The target is a bacterial Roadblock/LAMTOR2 domain-containing protein.

Target sequence: MEQLQERLNDAIGRVMGAVAAGVVGIDGIPVAEFKKEEAELDLSIAEAELASIVAEARRLALDAKGGDFEEVFVRAKELTLVARMVNADYFVFILLGGELQNLGLARFELKKLSQDVNSLLS

Starting binder: GYTIEVYEDDDNGTFTVVLSDEKNTALASMNAKSKDKKERKEAKKILKEVAKEFLKGKISKKEAKEKAKKELSKYPNVKFQPYFSAEVKDQ

Predicted starting complex, target first:
Amino acid sequence: MEQLQERLNDAIGRVMGAVAAGVVGIDGIPVAEFKKEEAELDLSIAEAELASIVAEARRLALDAKGGDFEEVFVRAKELTLVARMVNADYFVFILLGGELQNLGLARFELKKLSQDVNSLLS
Amino acid sequence: GYTIEVYEDDDNGTFTVVLSDEKNTALASMNAKSKDKKERKEAKKILKEVAKEFLKGKISKKEAKEKAKKELSKYPNVKFQPYFSAEVKDQ
Repeated sequence: MEQLQERLNDAIGRVMGAVAAGVVGIDGIPVAEFKKEEAELDLSIAEAELASIVAEARRLALDAKGGDFEEVFVRAKELTLVARMVNADYFVFILLGGELQNLGLARFELKKLSQDVNSLLS
Repeated sequence: GYTIEVYEDDDNGTFTVVLSDEKNTALASMNAKSKDKKERKEAKKILKEVAKEFLKGKISKKEAKEKAKKELSKYPNVKFQPYFSAEVKDQ
């Protein structure tokens, strides 16, 4: 899926401070991914943990009668995670670090990326 | 034509002025950070005006970067980083 990787790379280039990013199945298996070479995070473990977070968020949205889950943000002191559903089977995420990280920009780029990925998987 | 939109991260003190085409593809951005809310408000006005001048063809891509850097220099806590994709043409 070279087109998925290209779209992911384009989105990363427009946000500031991507440490990791990916197009990931709800089972935690990626179809495209990126990690900064110097980052010490284990991408496979992170993607499995993200799939678990997404699964819990989907259950919460349904249990609270909020409809389909769309996106989740996690802000830590040094890092910001943004994840968004593509469709029932996939989600996209970007993990941001650094001084110029911008949650609003990342949300915009992920929404656009999710639409592009959904079209490519159709 | 192009549109001008602003995306913010108030908790981090950052904002981005984005120039997008009619398909909502981001072609250029002017990224800024300041922990000072008043500086951010003034910087936002400056960068939106620079973006408008660029879109009207009054200044080139190089002139837009230089003008933004010069006008923001009076705000000591503002950090600024422009980006223009290779596909952006001077207006």

Every structure and binding outcome here is a prediction from a modelled complex of the two proteins, not a measurement.

The first design made the swap K23D, in a binder loop where the lysine had no lasting contact with the target. It was predicted to associate about as readily as the starting binder, which remained the reference. D23 hydrogen-bonded to target K112 through its backbone, with no evident benefit.

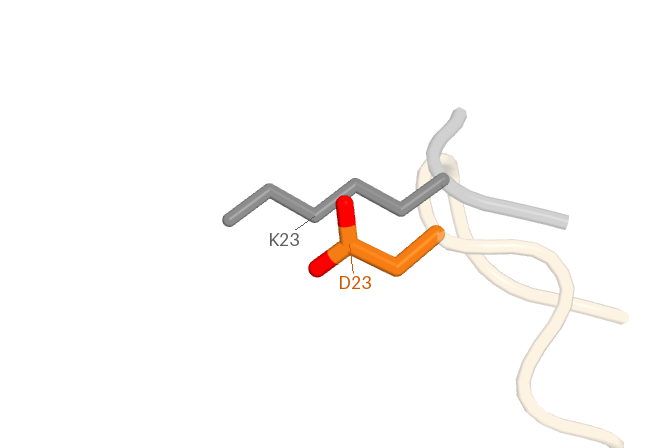
The K23D swap, with the old side chain gray and the new one orange; target residues, blue elsewhere, are too distant to appear. Only one of the repeated predictions is pictured each time, with dashes for its possible hydrogen bonds; the text counts only contacts that most of the models share.

Next came L19Y+M30F+K33E. Of these strand residues, only K33 engaged the target, lying against E99 and L100 and hydrogen-bonding to the E99 backbone. The swaps hurt predicted binding badly, and the binder could not be placed reliably. A glutamate beside target E99 may have been repelled, or the new rings may have strained the fold.

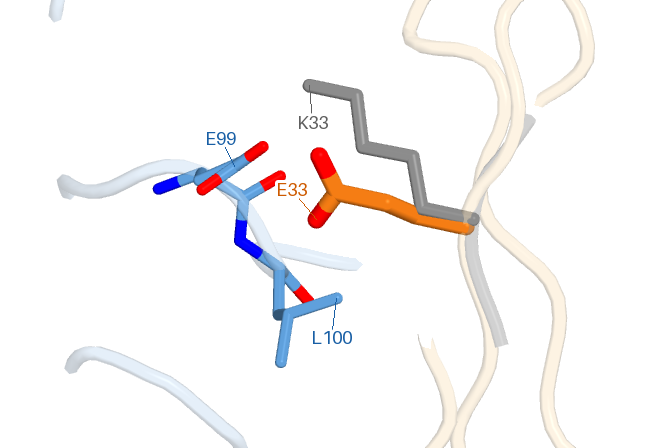
K33E beside target E99 and L100, overlaid on the reference pose.

In E8N+N12Y, the old E8 shared a backbone hydrogen bond with target G104, while loop residue N12 bonded to the backbone of target E99 and Q101. With both swaps, binding was expected to strengthen greatly, and this became the reference. N8 kept the backbone bond. Y12 spread across target R75, E99 and Q101, hydrogen-bonding to Q101. Elsewhere, binder V18 reached target F108 and the K23 backbone bonded to target K112, although K79 lost its salt bridge to target E99. The tyrosine's broad ring plausibly suited those long side chains, but neither swap was tried alone.

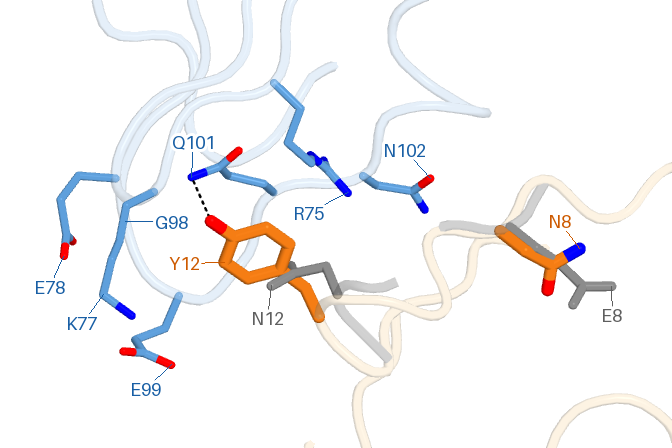
E8N+N12Y, with target residues including R75, E99 and Q101.

Y7A+K23E changed the loop lysine now bonded to target K112, along with a first-strand tyrosine that rested on target G104, L105 and F108. The predicted effect was much weaker binding. A7 retained a backbone bond to target N102 but no longer reached F108, and E23 lost the bond to target K112, which binder N24 took over. The missing aromatic contact is a reasonable suspect.

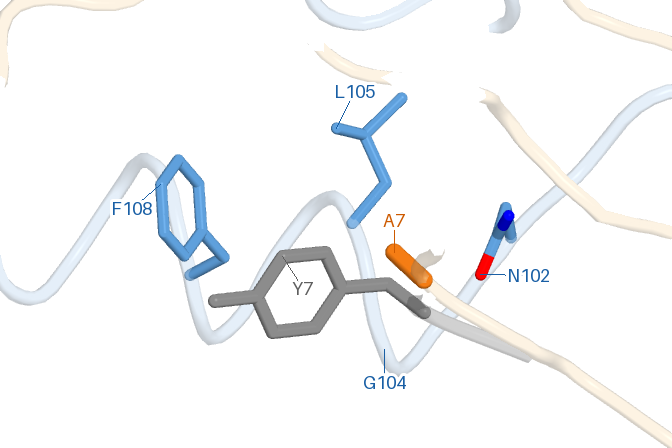
Y7A among target N102, G104, L105 and F108.

N8E+Y12G+T14I restored the glutamate at position 8, removed the ring lying across target R75, E99 and Q101, and replaced a second-strand threonine that touched target L100 and N102 and bonded to the Q101 backbone. Predicted binding deteriorated sharply, with no dependable pose. Glycine offers little packing surface and isoleucine has no hydroxyl, so two neighbouring anchors may have gone together.

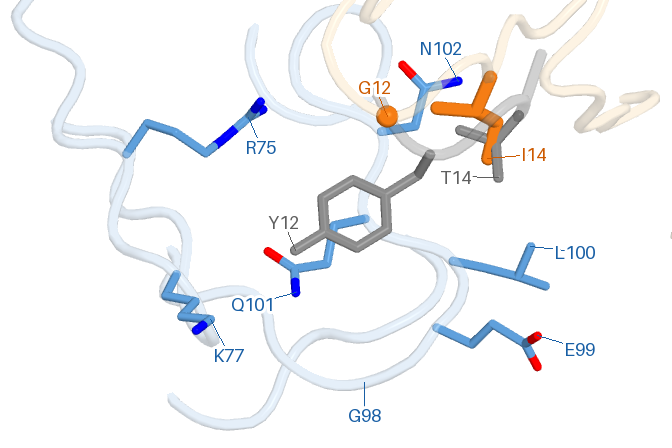
Y12G and T14I near target R75, L100, Q101 and N102.

A51L altered a residue in the binder's first helix that made no sustained target contact. The variant was predicted to associate more readily than the reference and took its place. L51 also stayed off the target, so the contacts do not explain the gain. Leucine may have steadied the binder's own fold.

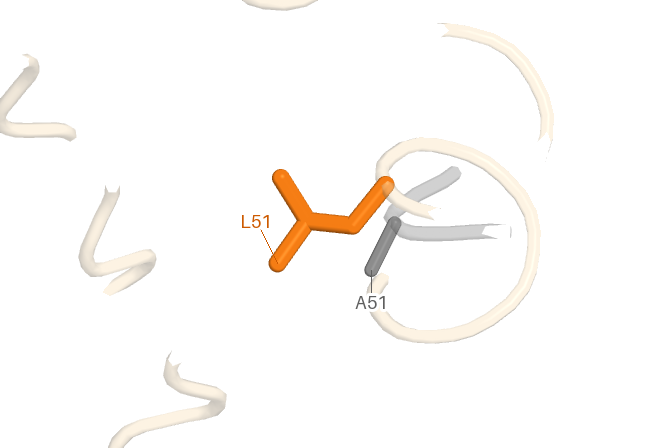
A51L, with no target residue near enough to draw.

In T16A+N31Q+E71K, binder T16 had hydrogen-bonded to target N102 and touched L105, N31 had leaned on target M16, and helix residue E71 had no regular partner on the target. The combination helped predicted binding and became the reference. A16 gave up the hydrogen bond but stayed against L105. Q31 kept M16 and bonded to the backbone of target R14, while the backbone of binder A26 also bonded to R14. Glutamine's extra reach may have mattered, though its share cannot be separated out.

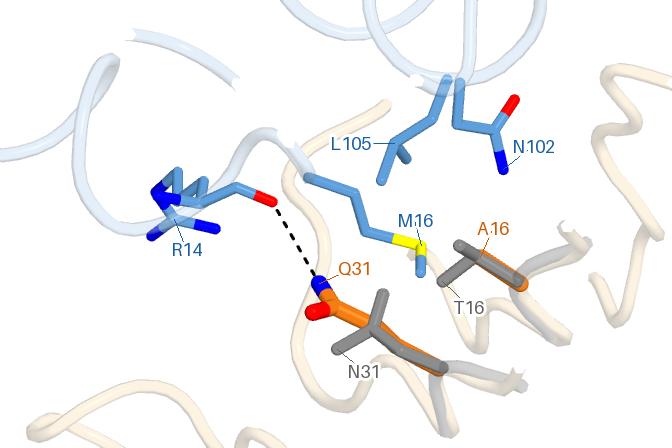
T16A and N31Q with target R14, M16, N102 and L105.

Y12T+A26L+A43V replaced the tyrosine covering target R75, E99 and Q101, the loop alanine bonded to target R14, and a helix alanine outside the interface. With these swaps, binding was expected to weaken. T12 reached only Q101, L26 touched R14 without the hydrogen bond, and binder Q31 lost its R14 bond too. Threonine was probably too small to stand in for the ring.

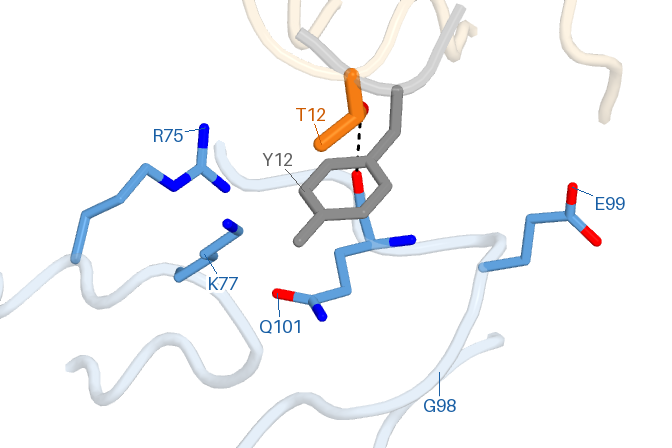
Y12T beside target R75, E99 and Q101.

A32E changed a third-strand alanine that only grazed target M16. The computed effect was far weaker binding, and no convincing complex emerged. So faint a contact hardly explains the loss; perhaps the position had no room for a larger, charged side chain.

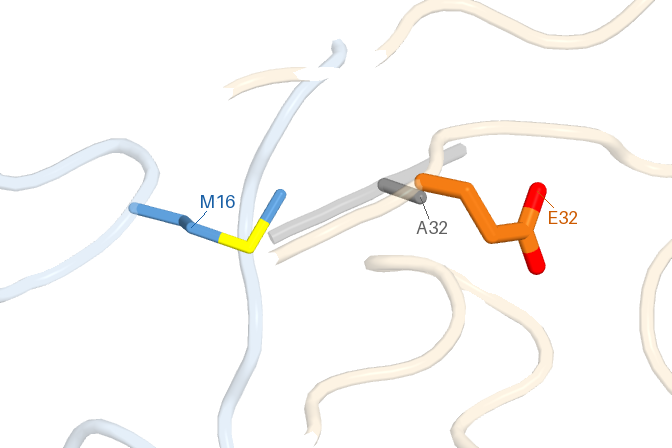
A32E near target M16, overlaid on the reference pose.

N8W+K33H+S34I followed. N8 held the backbone bond to target G104, K33 touched target L100 and had both a salt bridge and a hydrogen bond to E99, and S34 had no persistent contact. Predicted binding improved, making this the reference. W8 kept the same backbone bond, H33 retained only L100, and I34 stayed off the target. Binder Q31 added a bond to the backbone of target M16, while K79 and Q81 settled against target L100 and M16 respectively. The sheet may have seated itself better, though no single swap can be credited.

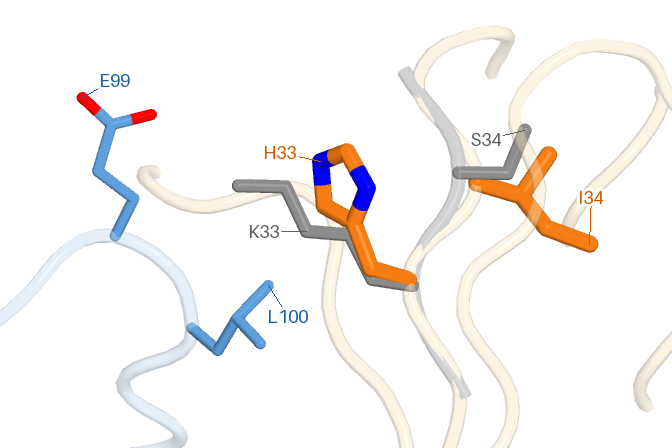
K33H and S34I with target E99 and L100.

Y7V+Q31I+H33V put branched hydrophobic residues at three strand sites: Y7 on target G104, L105 and F108, Q31 bonded to the backbone of target R14 and M16, and H33 on target L100. The variant was predicted to associate far less readily than the reference. V7 missed F108, I31 lost both hydrogen bonds, and V33 merely brushed the target. As with alanine, a short side chain at position 7 seemed unable to replace the ring.

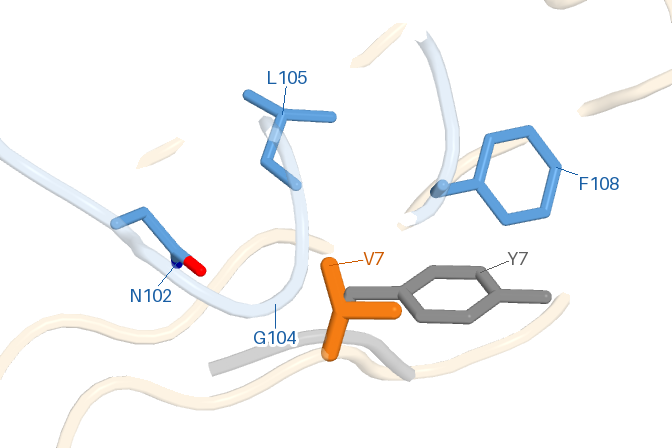
Y7V among target N102, G104, L105 and F108.

F15L trimmed a second-strand residue that scarcely met target N102. The swap hurt predicted binding. L15 made equally little contact, but binder W8 lost its backbone bond to target G104, and D9 no longer rested against target L103. The phenylalanine may have supported the strands that present those residues.

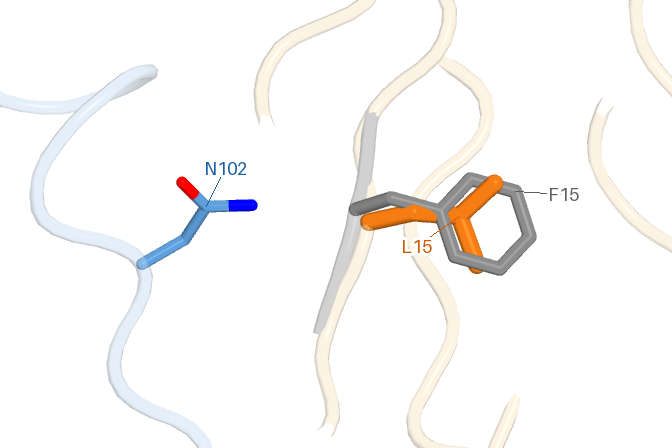
F15L near target N102.

In D9N+A32K+S85D, the old D9 formed a salt bridge with target R75, lay along Q101 to L103, and hydrogen-bonded to the L103 backbone. A32 and S85 only skimmed target M16 and R14. With these swaps, binding was expected to weaken greatly, and the binder's placement became uncertain. Neutralizing D9 or crowding position 32 could each have been responsible.

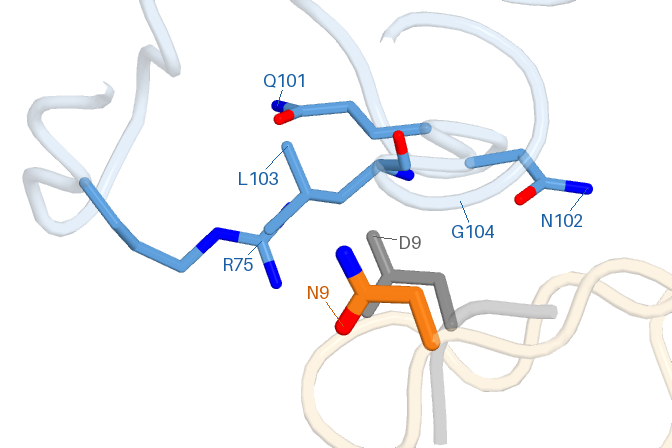
D9N near target R75 and Q101 to G104, overlaid on the reference pose.

Y12P+K23R+A32F removed the tyrosine that covered target R75, E99 and Q101 and by now also bonded to the K77 backbone. K23 had its backbone bond to target K112, and A32 hardly touched target M16. The expected effect was much weaker binding. P12 met only Q101, R23 barely reached K112, and F32 found no stable partner. The lost tyrosine surface and the extra bulk at position 32 may both have contributed.

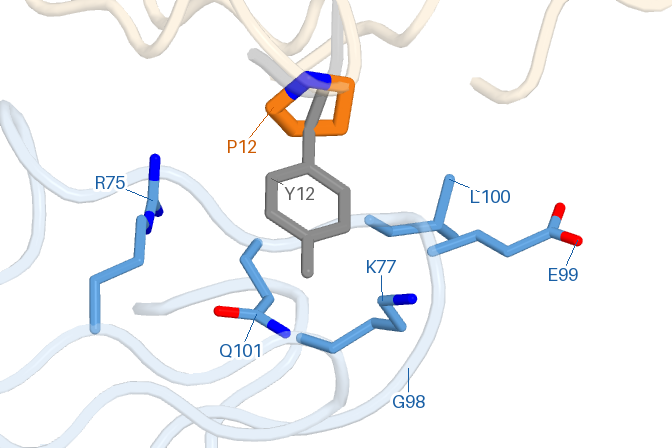
Y12P with target R75, K77, E99 and Q101.

A26K+S29W+K79W enlarged three residues: A26, bonded through its backbone to target R14; S29, just brushing target L105; and K79, resting on target L100. Modelled binding deteriorated severely, leaving no trustworthy pose. The tryptophans may have been too bulky, and a lysine near R14 could have added charge repulsion.

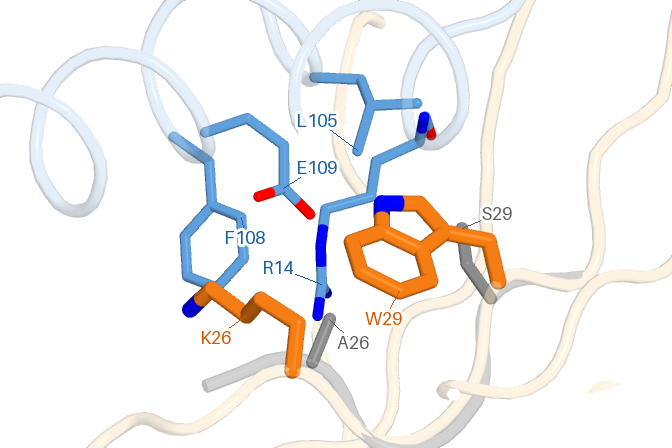
A26K and S29W near target R14, L105, F108 and E109, overlaid on the reference pose.

W8N+D9I+A26W changed the aspartate paired with target R75 and the residues whose backbones bonded to target G104 and R14. The variant was predicted to associate far less readily, and its position on the target was unresolved. Asparagine had already been tolerated at position 8, so suspicion fell on the lost charge at 9 or the bulk at 26.

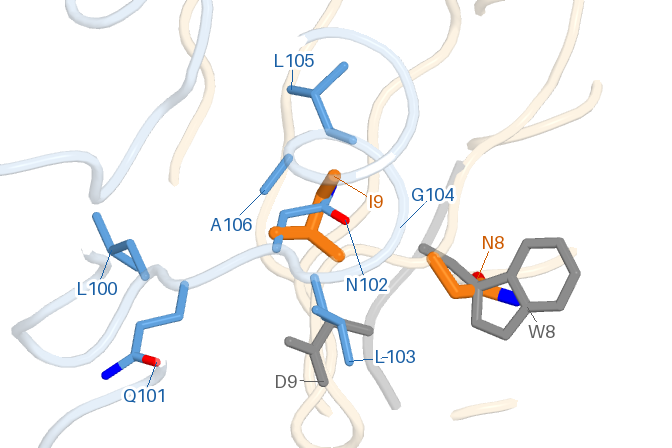
W8N and D9I beside target L100 to A106, overlaid on the reference pose.

In A16R+N24H, the binder's alanine had sat against target L105, while loop residue N24 lightly touched target F108 and K112. The pair hurt predicted binding heavily, and no reliable arrangement was found. Position 16 had accepted threonine and alanine, so arginine was plausibly too large for this spot.

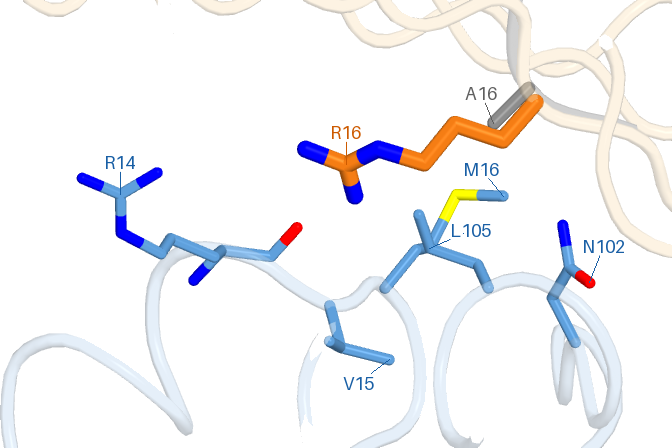
A16R among target R14, M16, N102 and L105, overlaid on the reference pose.

D9N was then tried alone, changing the residue that bridged to target R75 and bonded to the L103 backbone. Binding was expected to weaken dramatically. N9 lost both interactions and touched only target N102, while binder Y12 lost its hold on target R75 and K77. Since asparagine is nearly the same shape as aspartate, the negative charge was probably what mattered.

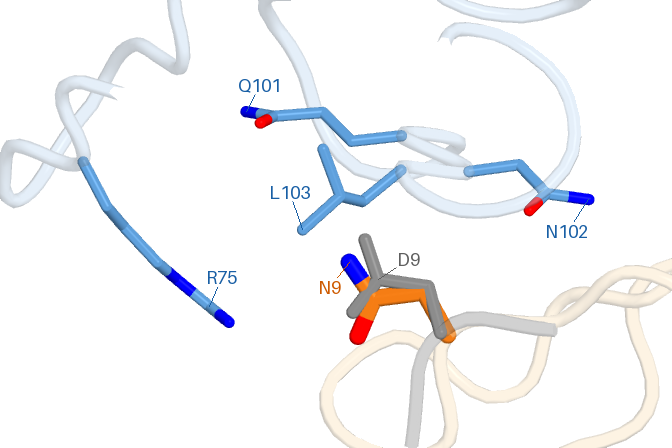
D9N with target R75, Q101, N102 and L103.

T14N+Y83D replaced the threonine lying along target L100 to N102 and a fourth-strand tyrosine resting on target R14. The predicted effect was far weaker binding. N14 added hydrogen bonds to the backbone of target E99 and L100 but left N102, and D83 lost R14 despite its opposite charge. The new polar bonds apparently could not make up for the lost packing.

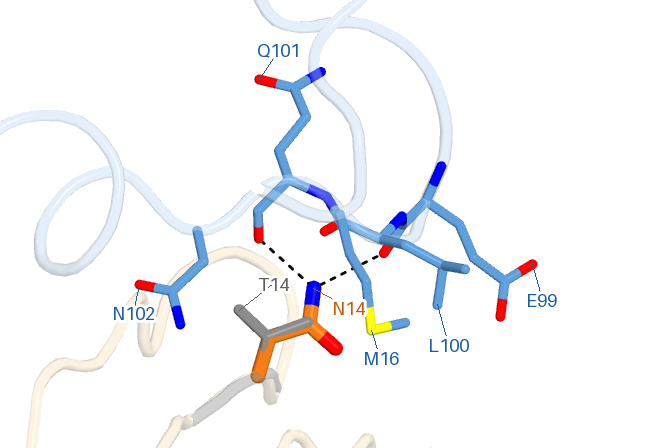
T14N beside target M16 and E99 to N102.

The best design overall was therefore the one produced by N8W+K33H+S34I. Relative to the start it carried E8W+N12Y+T16A+N31Q+K33H+S34I+A51L+E71K, and it was predicted to bind far better, with a confidently modelled interface.

Final binder: GYTIEVYWDDDYGTFAVVLSDEKNTALASMQAHIKDKKERKEAKKILKEVLKEFLKGKISKKEAKEKAKKKLSKYPNVKFQPYFSAEVKDQ

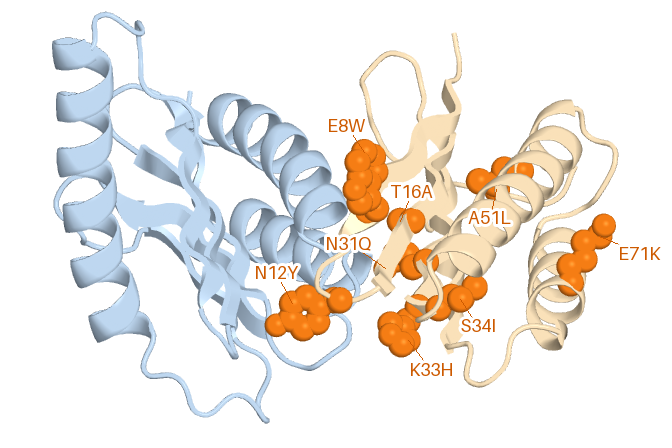
The whole final complex, with the target pale blue, the binder pale orange, and side chains changed from the start as orange spheres.

For this target, the predictions favored a binder whose first strand makes backbone hydrogen bonds to target N102 and G104, with an aspartate at position 9 to pair with target R75. That charge had the clearest support, since neutralizing it alone was very costly. Position 8 made its backbone bond with quite different side chains.

Evidence from combined swaps favored tyrosines at binder positions 7, 12 and 83, covering target F108, the patch around R75 and Q101, and R14 respectively. It also pointed to threonine at 14, a small residue at 16 against target L105, and glutamine at 31 to reach the backbone of target R14 and M16. Behind the interface, single swaps favored phenylalanine at 15, alanine at 32 and leucine at 51.

The changes to avoid, by these predictions, were removing the charge at 9, shrinking those aromatic residues, and putting large side chains at binder positions 16, 26 or 32. A salt bridge to target E99 appeared dispensable.